# Antibody Fv variants against the putative HNH nuclease YajD

The starting design is an antibody Fv that sits across loops, a helix and a short strand of YajD, a putative HNH nuclease from Bacillaceae. The structures and binding effects described here, however plausible, are computed rather than measured.

Target: MNIKKRCGKIGCKALIGIKETYCSQHKNYNHKRYEQIRTSTEEGRAYKRFYDTKEWKSLRYQAMLRDGFICVCCGKEAKVCDHIIPTKVRWDLRLDINNTQSLCFECHNKKTKQDKIKYNL

Starting design: VH: QVQLVQSGAEVKKPGASVKVSCKASGYTFTRSIIHWVRQAPGQGLEWVGWISPYSGLTFYAQKFRGRVTMTRDTSISTAYMELSRLRSDDTAVYYCARYVTIPNKPVRWLDPWGRGTLVTVSS VL: QAVLTQPPSVSGAPGQRVTISCTGSSSNIGGGQAVHWYQQLPGTAPKLLIYENNQRPSGVPDRFSGSKSGTSASLAITGLQAEDEADYYCQSVENNGGPAVFGGGTQLTVL

Numbering is sequential along each chain. Binder residues carry a VH or VL label, and all others belong to the target.

VH Arg31 and Tyr54 lie along target residues Cys73 to Glu77, while VH Ile33, Trp50, Ser52, Leu57 and Phe59 cover the stretch from Leu65 to Ile70. In CDR-H3, VH Asn104 hydrogen-bonds to Gln101, VH Pro106 rests on Asn98, and VH Arg108 forms a salt bridge with Asp67 beside the like-charged Arg66. The light chain reaches Gln62, Arg66 and Asn98. This design is the first reference.

## 1. VH p.Leu57Lys / VL p.Asn95Pro

This mutant is predicted to improve binding and becomes the reference. VH Lys57 in CDR-H2 lies against Phe69 as leucine does, plausibly using its aliphatic stem. VL Pro95 only grazes Gln62, and the backbone hydrogen bond to Asn98 passes from VL Gly32 to VL Gly31. These small shifts do not explain the gain.

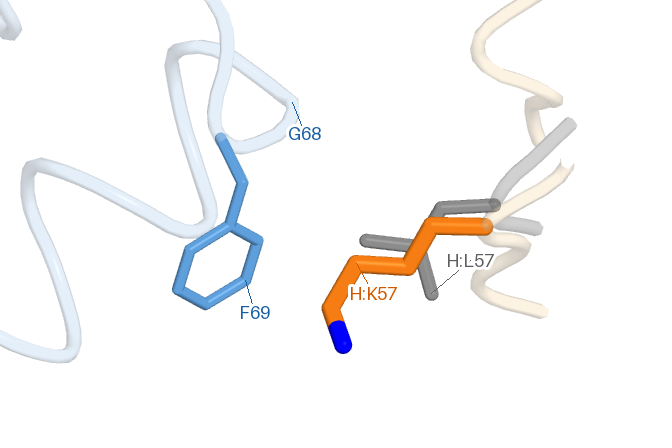
VH p.Leu57Lys, with the old side chain in gray, the new one in orange, and target Gly68 and Phe69 in blue. These views use one predicted model apiece and draw its polar contacts as dashes; the discussion ignores those that don't recur across predictions.

## 2. VH p.Ile33Trp / VL p.Gln33Asn

The pair is predicted to be highly damaging. VH Ile33 in CDR-H1 fits against Gly68 and Ile70; tryptophan also reaches Arg66 and hydrogen-bonds to the Asp67 backbone. The shorter VL Asn33 nearly loses touch with Asn98, and the VL Gly31 bond to that residue disappears. Crowding by the indole or a looser hold on Asn98 may outweigh the added contacts.

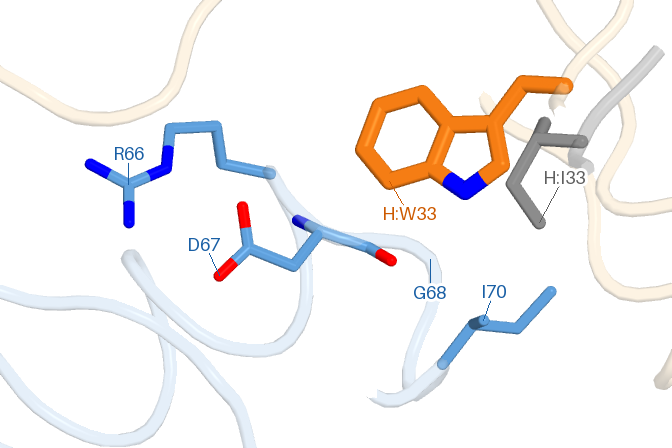
VH p.Ile33Trp with target Arg66, Asp67, Gly68 and Ile70.

## 3. VH p.Pro106Leu / VL p.Pro99Asn

The result is a large predicted loss. VH Leu106 keeps the contact with Asn98 and adds Ile84, while VL Asn99 gives up a faint touch on Arg66. Hydrogen bonds from VH Arg31 to Cys74 and VL Gly31 to Asn98 vanish. Proline restricts the backbone, so these replacements may loosen both CDR3 loops.

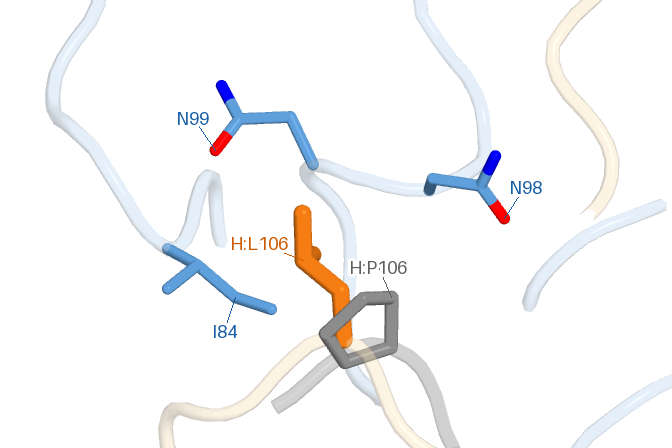
VH p.Pro106Leu with target Ile84, Asn98 and Asn99.

## 4. VH p.Thr30Val / VH p.Pro106Gly

This mutant is predicted to bind more weakly. VH position 30 stays peripheral with either side chain. VH Gly106 only skims Ile84 and Asn98, whereas proline sits firmly on Asn98. Lost packing and a more flexible CDR-H3 could be responsible, although the valine may contribute.

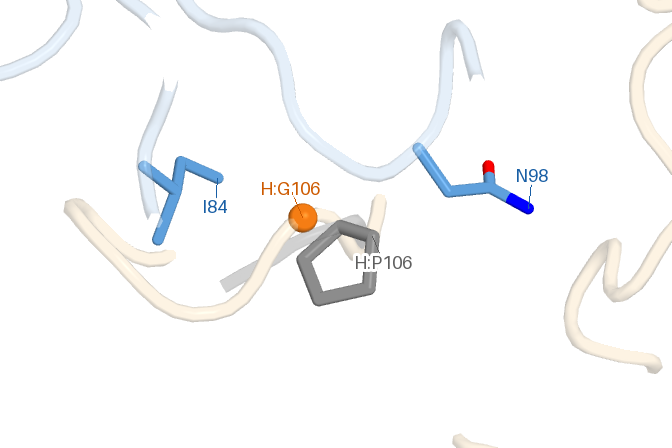
VH p.Pro106Gly with target Ile84 and Asn98.

## 5. VH p.Arg108Asp / VL p.Gly31His

These mutations are predicted to impair binding severely. In the reference, VH Arg108 pairs with Asp67 and the VL Gly31 backbone bonds to Asn98. The mutant cannot be placed reliably, so its contacts are unknown. Putting a carboxylate opposite Asp67 would turn attraction into repulsion, a likely cause.

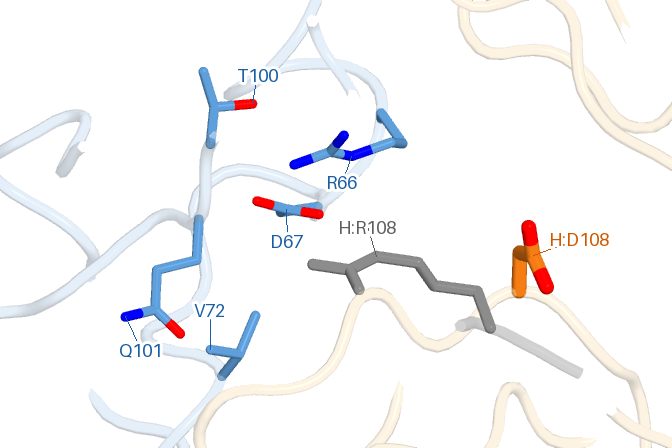
VH p.Arg108Asp with target Arg66, Asp67, Val72, Thr100 and Gln101.

## 6. VH p.Lys105Thr / VL p.Val93Phe

The combination is predicted to be advantageous and is carried forward. VH Thr105 brushes Ile84 just as lysine does, and VL Phe93 drops valine's contact with Arg66. Elsewhere, VH Ser52 gains a hydrogen bond to the Gly68 backbone, while VH Arg31 and VH Tyr99 lose theirs to Cys74 and Arg66. Neither new side chain engages the target closely, so the benefit may come through loop conformation.

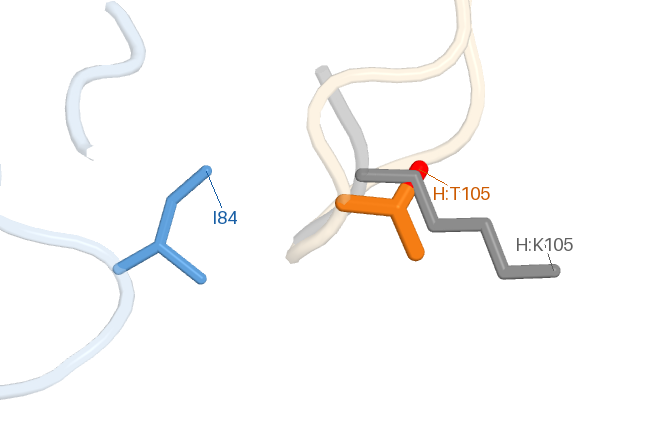
VH p.Lys105Thr with target Ile84.

## 7. VH p.Trp109Tyr / VL p.Pro95Asn

A predicted gain makes this mutant the reference. Neither aromatic residue at VH position 109 keeps a stable target contact. VL position 95 returns to asparagine, exchanging packing on Ile97 for glancing contacts with Gln62 and Ile97. VH Tyr99 regains its bond to the Arg66 backbone, and VH Ile33 shifts from Asp67 to Ile70. The smaller ring may help seat CDR-H3, but the two effects cannot be separated.

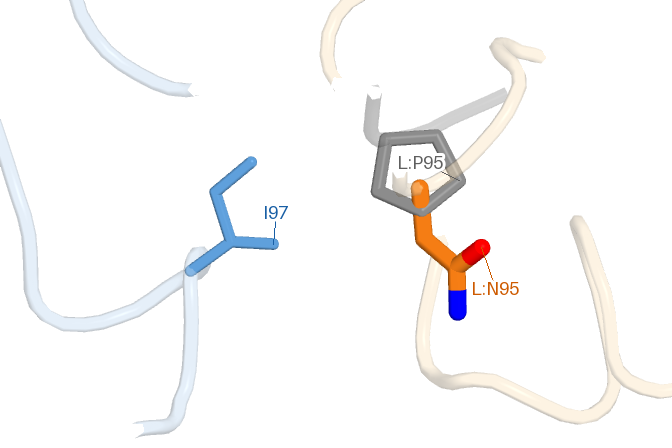
VL p.Pro95Asn with target Ile97.

## 8. VH p.Ile33Val / VH p.Arg108Glu

This mutant is predicted to bind far more weakly. No dependable binding orientation emerges. Valine shortens the side chain that covers Gly68 and Ile70, and glutamate reverses the charge facing Asp67. The resemblance to mutant 5 suggests that charge reversal is the larger problem.

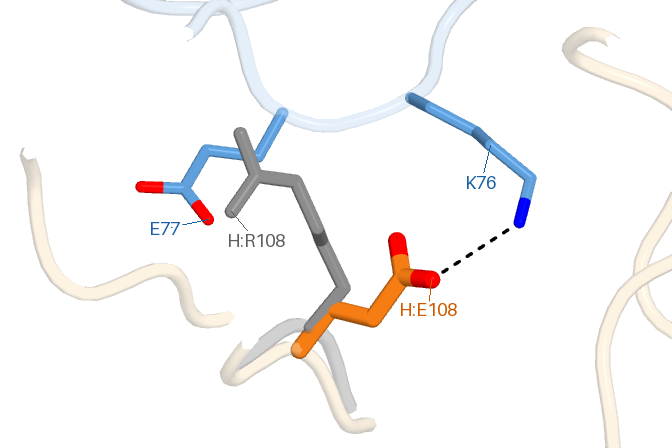
VH p.Arg108Glu with target Lys76 and Glu77, the old binder superimposed on the new pose.

## 9. VH p.Pro103Trp / VH p.Asn104Trp

The two tryptophans are predicted to be damaging. VH Trp103 keeps proline's contact with Cys73 but trades Val72 for target Leu103. VH Trp104 reaches Lys111 and Gln114 and retains its backbone bond to Gln101, yet asparagine's side-chain bond is gone. Added surface apparently fails to repay that bond or the lost proline rigidity.

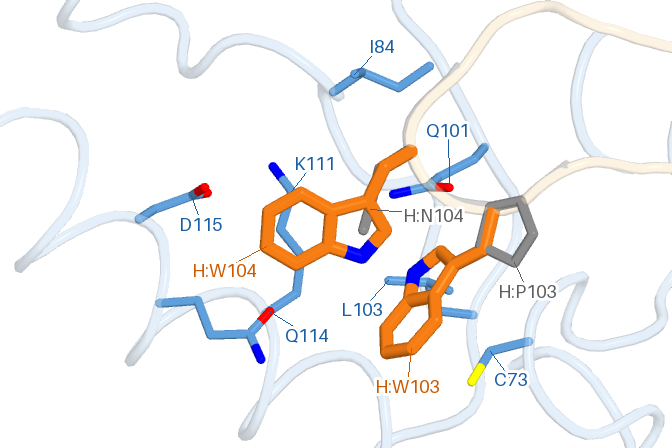
VH p.Pro103Trp / VH p.Asn104Trp with target Cys73, Gln101, Leu103, Lys111 and Gln114.

## 10. VH p.Tyr54Gly / VL p.Asn96His

The pair is predicted to be tolerated, with binding essentially unchanged, and the reference stays. Removing the VH Tyr54 ring gives up packing along Gly75, Lys76 and Glu77, while VL His96 meets Gln62 as asparagine does. VH Ser55 now bonds to the Gly68 backbone and leans on Phe69, so a resettled CDR-H2 may compensate.

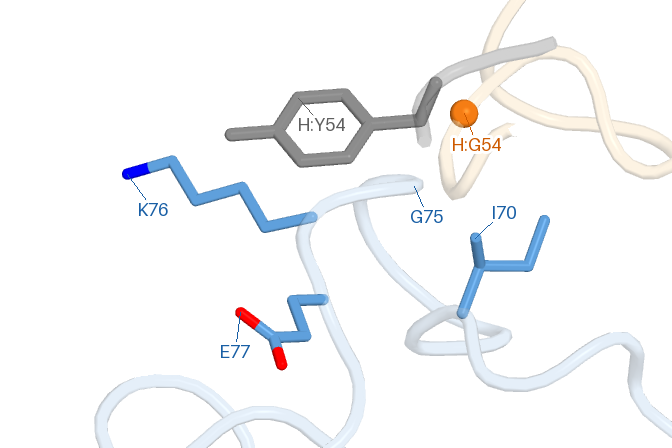
VH p.Tyr54Gly with target Ile70, Gly75, Lys76 and Glu77.

## 11. VH p.Arg108Asn / VL p.Gln33Tyr

Here the outcome is a predicted loss. Short, neutral VH Asn108 forfeits the Asp67 salt bridge and scarcely reaches Arg66 and Asn98. VL Tyr33 lies against Ile97 in place of glutamine's hydrogen bond to Asn98. New contacts from VH Trp50 and VH Tyr99 seem insufficient to replace these polar interactions.

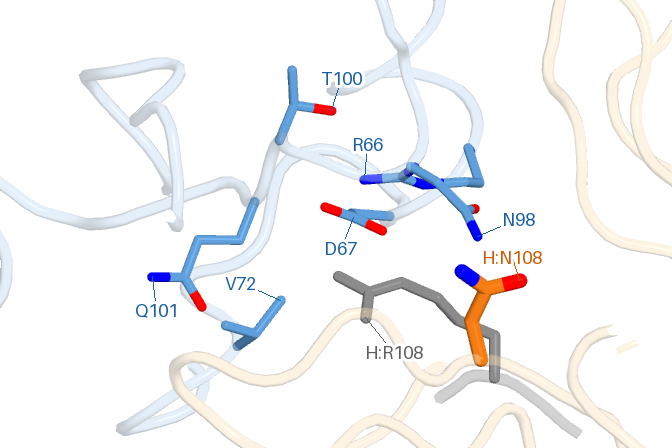
VH p.Arg108Asn with target Arg66, Asp67, Val72 and Asn98.

## 12. VH p.Pro53Gly / VH p.Arg108Glu

This combination is predicted to be severely damaging. VH Pro53 has no lasting target contact in the reference, though it may shape CDR-H2. The mutant's placement is too uncertain to read contacts from. An acid at VH position 108 again accompanies this behavior, now with a different partner mutation, which supports repulsion from Asp67 as the cause.

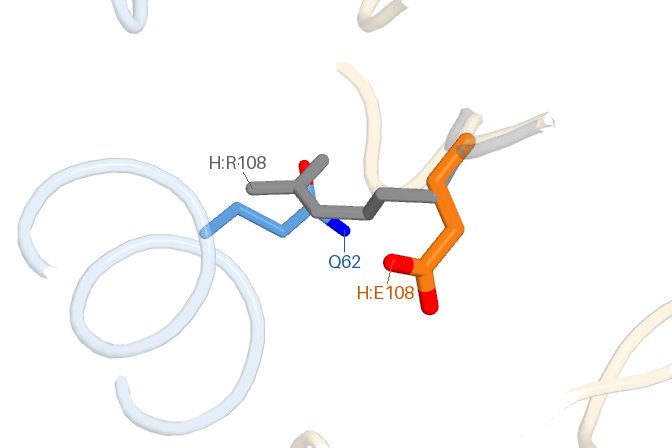
VH p.Arg108Glu with target Gln62, the old binder overlaid on the new pose.

## 13. VH p.Trp50Tyr / VH p.Arg108His

The mutations are predicted to impair binding greatly. VH Tyr50 stays on Gly68 but replaces tryptophan's packing against Leu65 with a hydrogen bond to that residue's backbone. VH His108 still meets Arg66 without bridging to Asp67, probably because histidine is shorter and mostly uncharged. Either change may contribute.

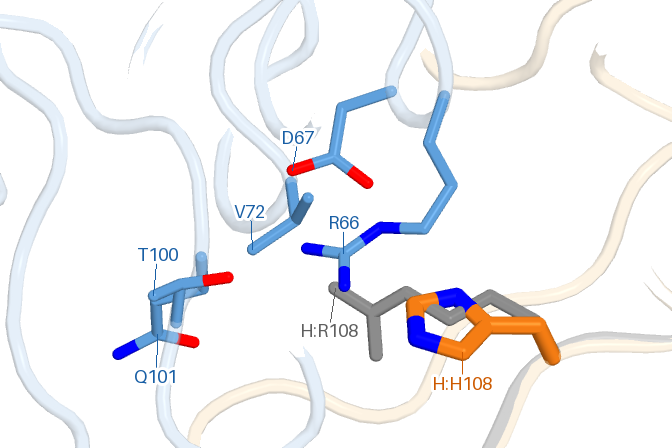
VH p.Arg108His with target Arg66, Asp67, Val72, Thr100 and Gln101.

## 14. VH p.Asn104Tyr / VL p.Gly97Asp

This mutant is predicted to bind more weakly. VH Tyr104 keeps its backbone bond to Gln101, touches Cys73 and Lys111, and bonds to Gln114, but like tryptophan it loses the side-chain bond to Gln101. VL Asp97 retains only Leu65 among glycine's light contacts. VH Trp50 also leaves Leu65, and VH Ser52 and VL Gln33 lose their hydrogen bonds, suggesting that added bulk disturbs the wider fit.

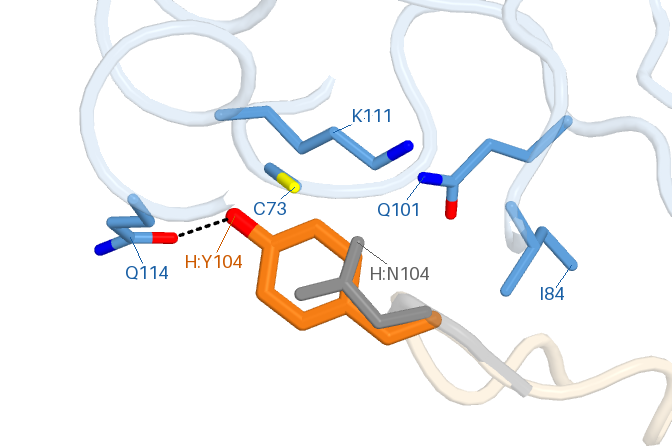
VH p.Asn104Tyr with target Cys73, Ile84, Gln101, Lys111 and Gln114.

## The resulting design and the target's preferences

The best design is mutant 7, a large predicted gain over the start. It carries VH p.Leu57Lys / VH p.Lys105Thr / VH p.Trp109Tyr / VL p.Val93Phe, and its interface is modelled with confidence.

Final design: VH: QVQLVQSGAEVKKPGASVKVSCKASGYTFTRSIIHWVRQAPGQGLEWVGWISPYSGKTFYAQKFRGRVTMTRDTSISTAYMELSRLRSDDTAVYYCARYVTIPNTPVRYLDPWGRGTLVTVSS VL: QAVLTQPPSVSGAPGQRVTISCTGSSSNIGGGQAVHWYQQLPGTAPKLLIYENNQRPSGVPDRFSGSKSGTSASLAITGLQAEDEADYYCQSFENNGGPAVFGGGTQLTVL

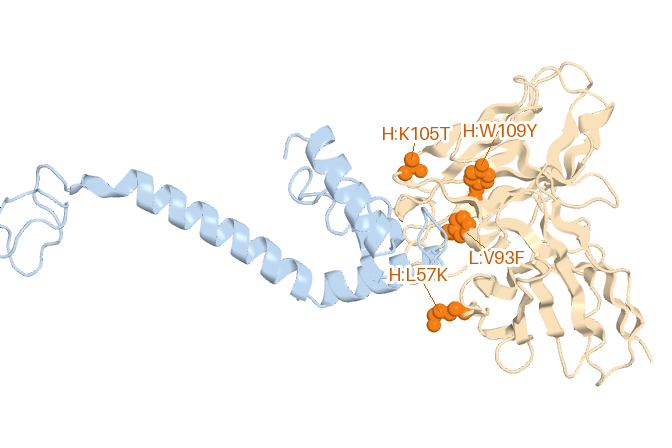
The final complex, with the target in pale blue, the binder in pale orange, and side chains that differ from the start as orange spheres.

The predictions most consistently favor arginine at VH position 108, long and positive enough to pair with Asp67 despite neighboring Arg66. Every mutant replacing it fares worse, and those with an acid there have no reliable pose. They also favor the small amide of VH Asn104 at Gln101, flanked by VH Pro103 on Val72 and Cys73 and VH Pro106 on Asn98. VL Gln33 and the VL Gly32 backbone supply hydrogen bonds to Asn98.

From Leu65 to Ile70, the favored surface is largely nonpolar: VH Ile33, Trp50 and Phe59, with VH Ser52 and Tyr99 bonding to the target backbone. There appears to be more freedom at VH positions 54 and 57 and VL position 96.

Because all mutations come in pairs, these single-position preferences are inferences. Overall, the predictions favor preserving the central contacts while varying peripheral and loop-supporting residues. They disfavor an acid opposite Asp67, removal of the CDR-H3 prolines, and large aromatics at VH positions 33, 103 and 104, even when those rings touch more of the target.